A binder for this site on the PepSY domain-containing protein must cover nonpolar side chains that lie, mostly along β-strands, among polar groups and charges of both signs. The chemical problem is to bury the oily surface without leaving its polar neighbours deprived of both water and partners.

Target sequence: MKKRYLLIIPVTIALLYISKDRMSMKHPKKVLDQTKQAYKDVTGSAINYTPEKIHKFGSITHVYRGMINTKTSTYEFIADCYSGELIDVFEIQPL

Starting nanobody (VHH): EVQLVESGGGLVQPGGSLTLSCAASGFTSIPIFMAWYRQAPGKKRELVAGIFSGGSPLYMDSVKGRFTISRDNAKNSVYLQMNSLRAEDTAVYYCAAMTTSSGERKYYWGQGTLVTVSS

Co-folded model of the target and the binder:
């Protein structure tokens, strides 16, 4: 009996950590840092700490919106709050 | 109709200070992002500083620590405090605002205000 408790406890703890991580939004700064890795010559960046709800892929998705400034262009991005993966990127064209 | 009107540009000596102001009108909701861009002769327009409605400010590296962006939600205004000005800051400065109302992303631009930093 005591040996079975040891096996159950580790699996249950692991399942709780996996479940908790999947339900938690990433911190906006972590998402911004992850996004910056896709760009060269970043001269500035920012992210809105207030998530937005959008309707994409037939469901409600929570996203962060941010900006990446490079030597050549400025980009607006939208990233998934949970995975941090880019959903959309838009190059801003000044008039 | 939406309008962005810049003011506060002028001639200033190196090391001096200026405050740029942008009054926004005609928006039905607070713009999610407001910013200052600048364009020097023969150069591309570049983002100088921006600020989200619910987030941190953005600065280009060369102005960090010298310029401060702020916004006044009650007036729909954005400000750029420029300190320790250098000759390379000489440019036309443009106010910009972005909305996402009605599922559409729209950027709005002002007409610009000239900043000249010269001895």
């Amino acid at each position: 009996m005591k040996k079975r408790y040891l096996l159950i406890i580790p699996v249950t703890i692991a399942l709780l950590y996996i479940s908790k991580d999947r339900m938690s939004m990433k911190h906006p700064k972590k998402v911004l840092d992850q996004t910056k890795q896709a760009y060269k010559d970043v001269t500035g960046s920012a992210i809105n700490y207030t998530p937005e709800k959008i309707h994409k892929f037939g469901s409600i998705t929570h996203v962060y919106r941010g900006m990446i400034n490079t030597k050549t262009s400025t980009y607006e991005f939208i990233a998934d709050c949970y995975s941090g993966e880019l959903i959309d990127v838009f190059e801003i064209q000044p008039l | 109709e939406v309008q962005l009107v810049e003011s506060g540009g002028g001639l200033v000596q190196p090391g001096g200070s200026l405050t740029l102001s942008c009054a926004a009108s005609g928006f039905t909701s607070i713009p999610i992002f407001m910013a200052w861009y600048r364009q020097a002769p023969g150069k591309k327009r570049e983002l100088v500083a921006g600020i989200f409605s619910g987030g941190s400010p953005l600065y280009m590296d060369s102005v960090k620590g010298r310029f401060t962006i702020s916004r006044d939600n009650a007036k729909n205004s954005v400000y750029l405090q420029m300190n320790s000005l250098r000759a390379e800051d000489t440019a036309v400065y443009y106010c910009a605002a972005m909305t996402t109302s009605s599922g559409e992303r729209k950027y709005y631009w002002g007409q610009g205000t000239l900043v000249t930093v010269s001895s």

All structures and binding effects here are computed predictions rather than measurements. Numbering is sequential along each chain, not by an antibody scheme. Mutations are always in the binder, and each candidate is built on and compared with the working design, the best so far.

Q: How does p.Phe52Glu + p.Tyr107Leu compare with the starting design?

A: Predicted binding is much weaker. Originally, Phe52 in CDR2 rests against target Ala46, Ile47, Asn48, Arg65, Gly66 and Met67, while Tyr107 in CDR3 meets target Ile92. The candidate cannot be placed reliably. Burying a carboxylate where the phenyl ring sat is plausibly costly, but this pair cannot separate the two effects.

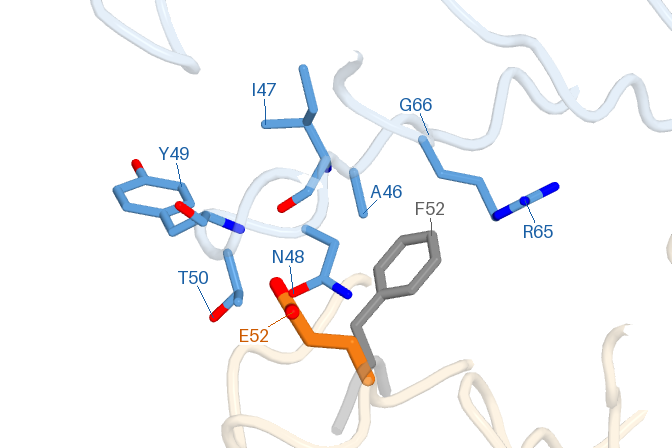
The p.Phe52Glu variant laid onto the earlier pose, with the old side chain gray, the new one orange, and target residues including Ala46, Asn48 and Arg65 blue. The close-ups each come from a single predicted structure, whose polar contacts are dashed; some don't hold up in repeat predictions, and the text doesn't count them.

Q: What does p.Phe52Ser do?

A: It is predicted to weaken binding greatly, and no dependable binding mode emerges. Serine is uncharged but tiny, suggesting that losing the ring's broad contact is damaging in itself.

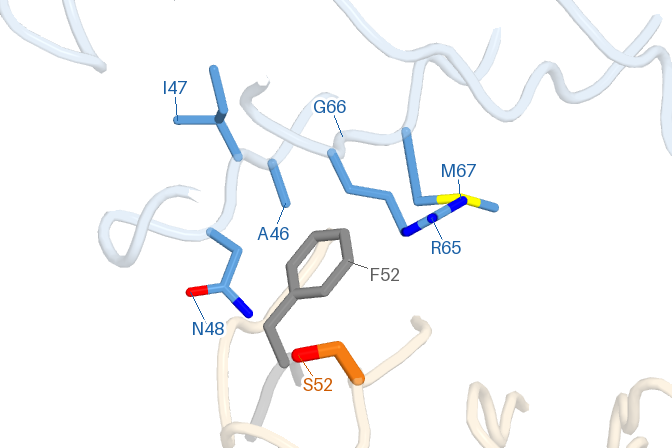
The p.Phe52Ser site with target Ala46 to Asn48 and Arg65 to Met67.

Q: How does p.Tyr107Val fare?

A: Predicted binding is weaker. Valine gives up tyrosine's contact with target Ile92 and only grazes target Phe90, probably for lack of reach. A hydrogen bond from the binder's Gly54 backbone to target Asn48 also disappears.

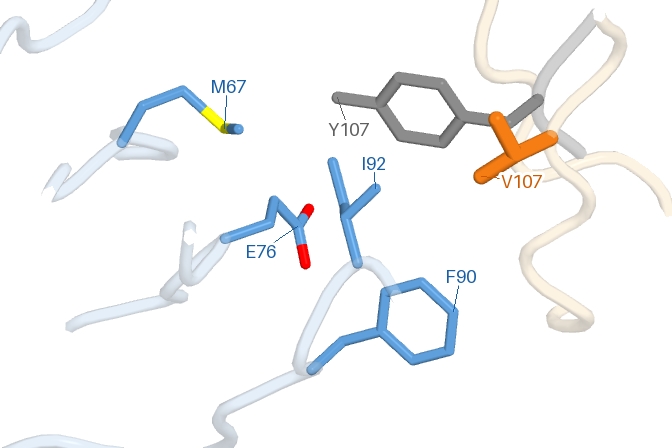
The p.Tyr107Val site with target Phe90 and Ile92.

Q: What follows from p.Ser53Asn + p.Met98Leu?

A: The pair is predicted to strengthen binding, and this candidate becomes the working design. Position 53 in CDR2 still only brushes target Asn48, and position 98 in CDR3 still lies against target Glu76. Less flexible leucine may cost less to hold in place, but the contacts do not explain the gain, and neither mutation can be credited alone.

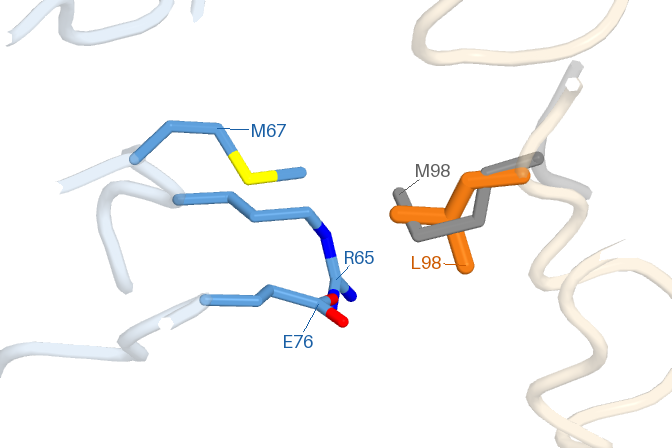
The p.Met98Leu site with target Arg65, Met67 and Glu76.

Q: What is the effect of p.Leu98Lys?

A: It is predicted to impair binding severely. Lysine keeps the contact with target Glu76 and even adds a salt bridge to it, but brings positive charge near target Arg65. Although the binder's Arg105 no longer sits close to that arginine, repulsion and the cost of stripping water from lysine may outweigh the new ion pair.

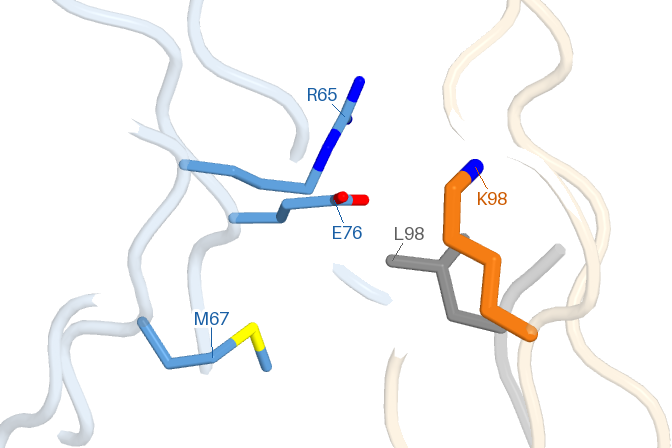
The p.Leu98Lys site with target Arg65, Met67 and Glu76.

Q: How does p.Arg105Lys compare?

A: Predicted binding is weaker. Both side chains at this CDR3 position touch target Glu76 and Phe90 and form a salt bridge with the glutamate. Lysine also avoids the close approach to target Arg65, and binder Tyr107 gains a hydrogen bond to target Glu76. These changes leave the loss unexplained; perhaps arginine's flat guanidinium group fits the surface better.

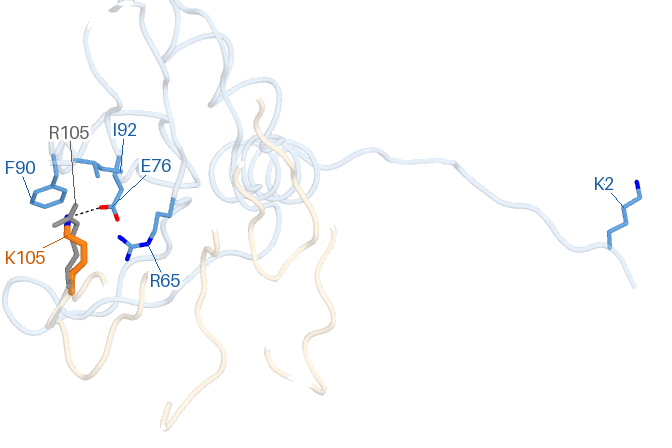
The p.Arg105Lys site with target Arg65, Glu76 and Phe90.

Q: What happens with p.Phe52Tyr?

A: Predicted binding is far weaker. The ring still meets target Asn48 and Arg65 but loses target Ala46, Ile47, Gly66 and Met67. Tyrosine adds only a hydroxyl, so this spot appears to accommodate extra length or polarity poorly.

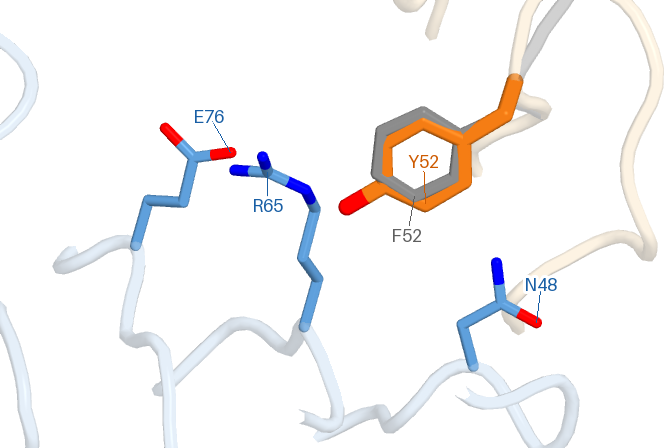
The p.Phe52Tyr site, with the old binder laid onto the new pose, and target Asn48, Arg65 and Glu76.

Q: How does p.Phe33Tyr + p.Tyr107Pro fare?

A: This candidate is predicted to bind much more weakly and has no reliable modelled placement. In the working design, Phe33 in CDR1 leans on target Met67 and Tyr107 on target Ile92. Proline removes an aromatic ring and constrains the backbone, a plausible cause, although the new hydroxyl at position 33 may contribute.

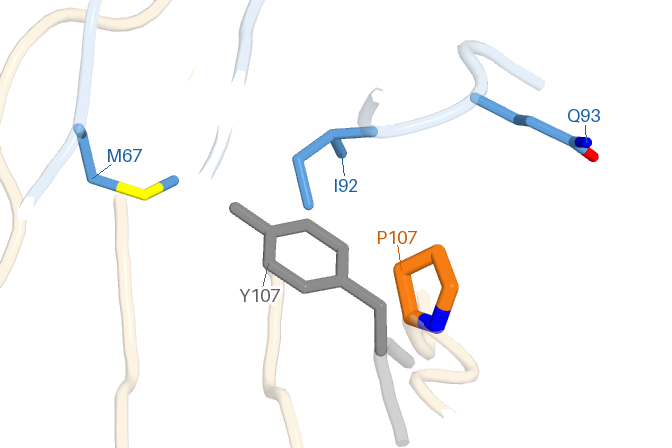
The p.Tyr107Pro site with target Met67, Ile92 and Gln93.

Q: What comes of p.Asn53Asp?

A: Predicted binding is essentially unchanged, so Asn53 stays. Aspartate turns a glancing contact with target Asn48 into a hydrogen bond. Such a bond replaces bonds to water, which may be why it brings no clear benefit.

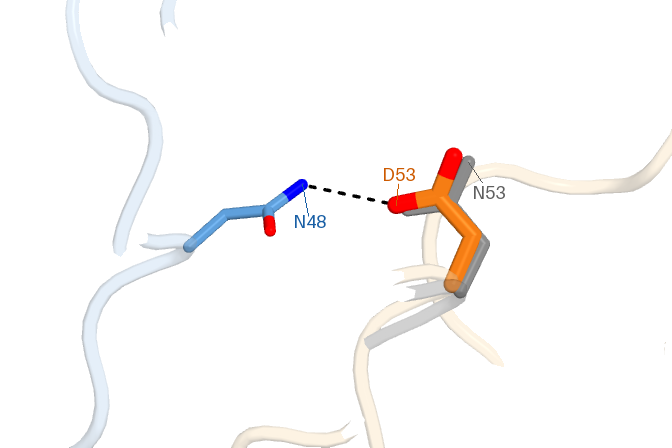
The p.Asn53Asp site with target Asn48.

Q: What does p.Asn53Glu + p.Leu98Val do?

A: Together they are predicted to impair binding greatly. Asn53 previously skimmed target Asn48 and Leu98 pressed against target Glu76; now the complex is too uncertain to assign contacts. Valine may be too short to replace leucine, but the glutamate could share responsibility.

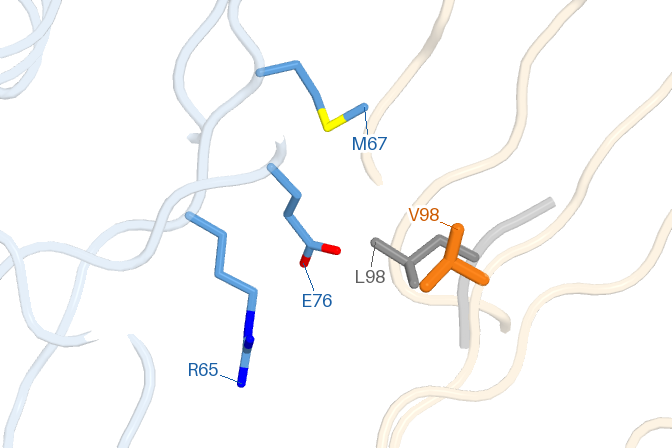
The p.Leu98Val site with target Arg65, Met67 and Glu76.

Q: How does p.Thr100Val compare?

A: Predicted binding is stronger, and Val100 joins the working design. This CDR3 position makes only light contact with target Glu52 and Arg65 before and after, so the contacts offer no explanation. Exchanging a hydroxyl for a methyl might ease partial burial or favor a useful loop shape.

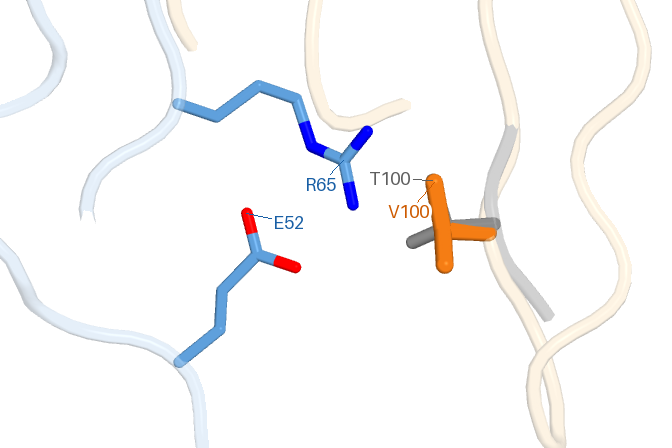
The p.Thr100Val site with target Glu52 and Arg65.

Q: What is the effect of p.Leu58Ile + p.Val100Pro?

A: The combination is predicted to weaken binding sharply. Isoleucine in CDR2 keeps leucine's contacts with target Gly44, Ser45, Ala46 and Met67. Proline grazes target Arg65 but no longer Glu52, and binder Leu98 comes away from target Glu76. That suggests proline reshapes CDR3, though neither mutation is tested alone.

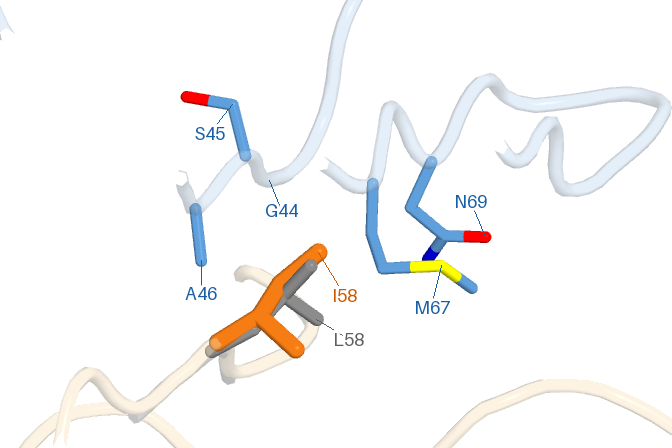
The p.Leu58Ile site with target Gly44, Ser45, Ala46 and Met67.

Q: What happens with p.Pro57Thr?

A: It is predicted to improve binding and is carried forward. Like proline, threonine at this CDR2 position only skims target Ser45 and Ala46, while binder Arg105 gains packing against target Glu76. A less constrained backbone may let the binder settle better, which would make the benefit indirect.

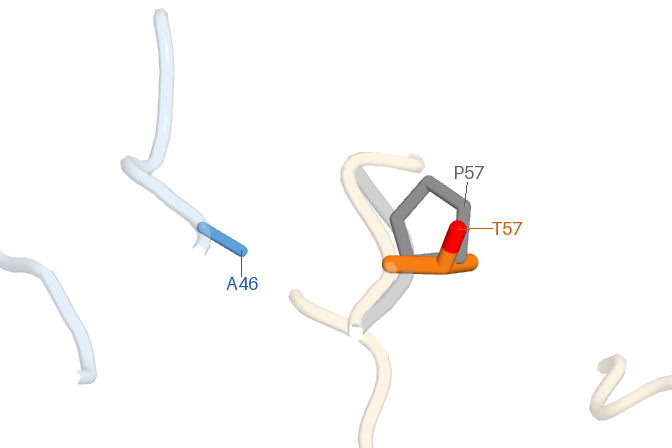
The p.Pro57Thr site with target Ala46.

Q: How does p.Phe52Tyr fare in this updated working design?

A: Predicted binding is again much weaker. This time tyrosine keeps most of the ring's contacts and hydrogen-bonds to the target backbone at Gly66 and Met67, but loses target Arg65. Binder Leu47 and Asp61 gain backbone hydrogen bonds to target Asn69 and Thr43, respectively, whereas binder Ile32 leaves target Glu52 and binder Trp109 leaves target Ile92. Accommodating the hydroxyl seems to cost more in packing than the new bonds repay.

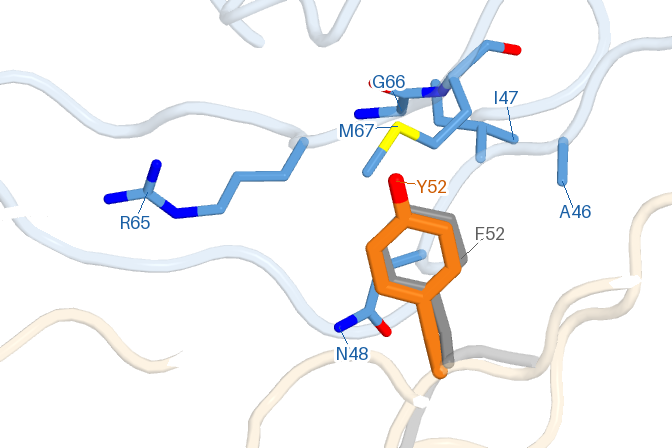
The p.Phe52Tyr site with target Ala46 to Asn48 and Arg65 to Met67.

Q: What follows from p.Thr57Ser + p.Leu98Val?

A: Binding is predicted to be far weaker. Serine retains threonine's faint contact with target Ser45 and Ala46, but Val98 loses target Glu76 and finds no lasting partner. Binder Tyr107 gains a hydrogen bond to that glutamate, while binder Trp109 loses target Ile92. Both candidates containing Val98 fare poorly, pointing to its shorter reach without isolating it.

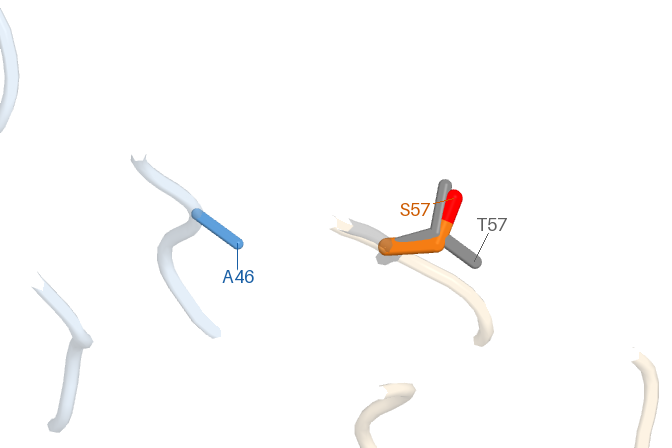
The p.Thr57Ser site with target Ala46.

Q: What does p.Phe33Met do?

A: It is predicted to weaken binding. Methionine still touches target Met67, and binder Leu47 gains contact with target Thr74, so the contacts do not account for the decline. A rigid ring may make a better partner for the target's methionine than another flexible chain does.

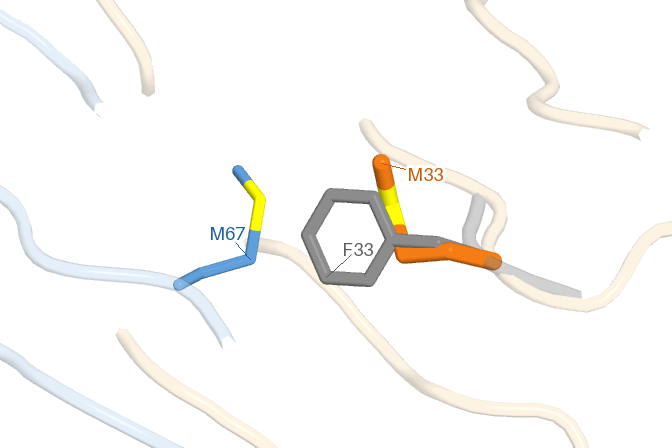
The p.Phe33Met site with target Met67.

The best design overall carries p.Ser53Asn + p.Pro57Thr + p.Met98Leu + p.Thr100Val. Its predicted binding is much stronger than that of the start, and its interface is modelled with confidence.

Final sequence: EVQLVESGGGLVQPGGSLTLSCAASGFTSIPIFMAWYRQAPGKKRELVAGIFNGGSTLYMDSVKGRFTISRDNAKNSVYLQMNSLRAEDTAVYYCAALTVSSGERKYYWGQGTLVTVSS

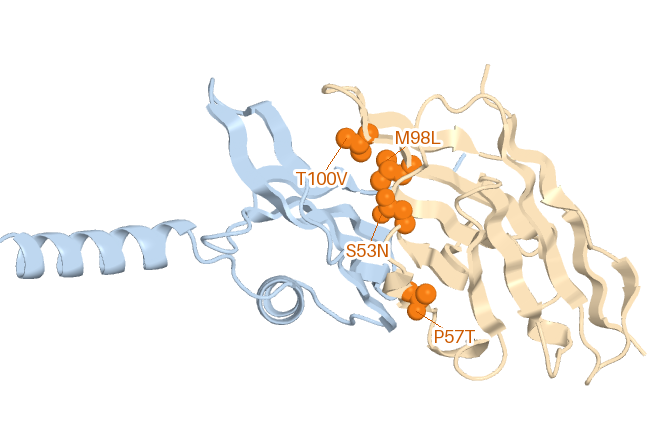
The whole final complex, with the target pale blue, the binder pale orange and side chains that differ from the start as orange spheres.

For this target, the predictions favor a binder built around aromatic contacts: Phe52 across the target strands bearing Ala46 and Met67, Phe33 on target Met67, and Tyr107 on target Ile92. Beside target Glu76 they favor an uncharged side chain of sufficient reach at binder position 98, such as leucine, with binder Arg105 supplying the salt bridge and covering target Phe90. Binder Leu58 extends the interface over target Ser45 and Ala46, and framework Arg45 and Trp109 meet the target's C-terminal end, though none of these is tested alone. At the binder's lightly contacting positions, Thr57 and Val100 are preferred, while position 53 accepts asparagine or aspartate.

The predictions argue against shrinking or hydroxylating binder Phe52, trading the rings at 33 and 107 for aliphatic chains, and placing lysine at 98 or 105. Valine at 98 and proline at 100 or 107 are also suspect, on evidence from paired mutations only. Above all, they favor preserving close packing over adding a hydrogen bond or salt bridge at its expense.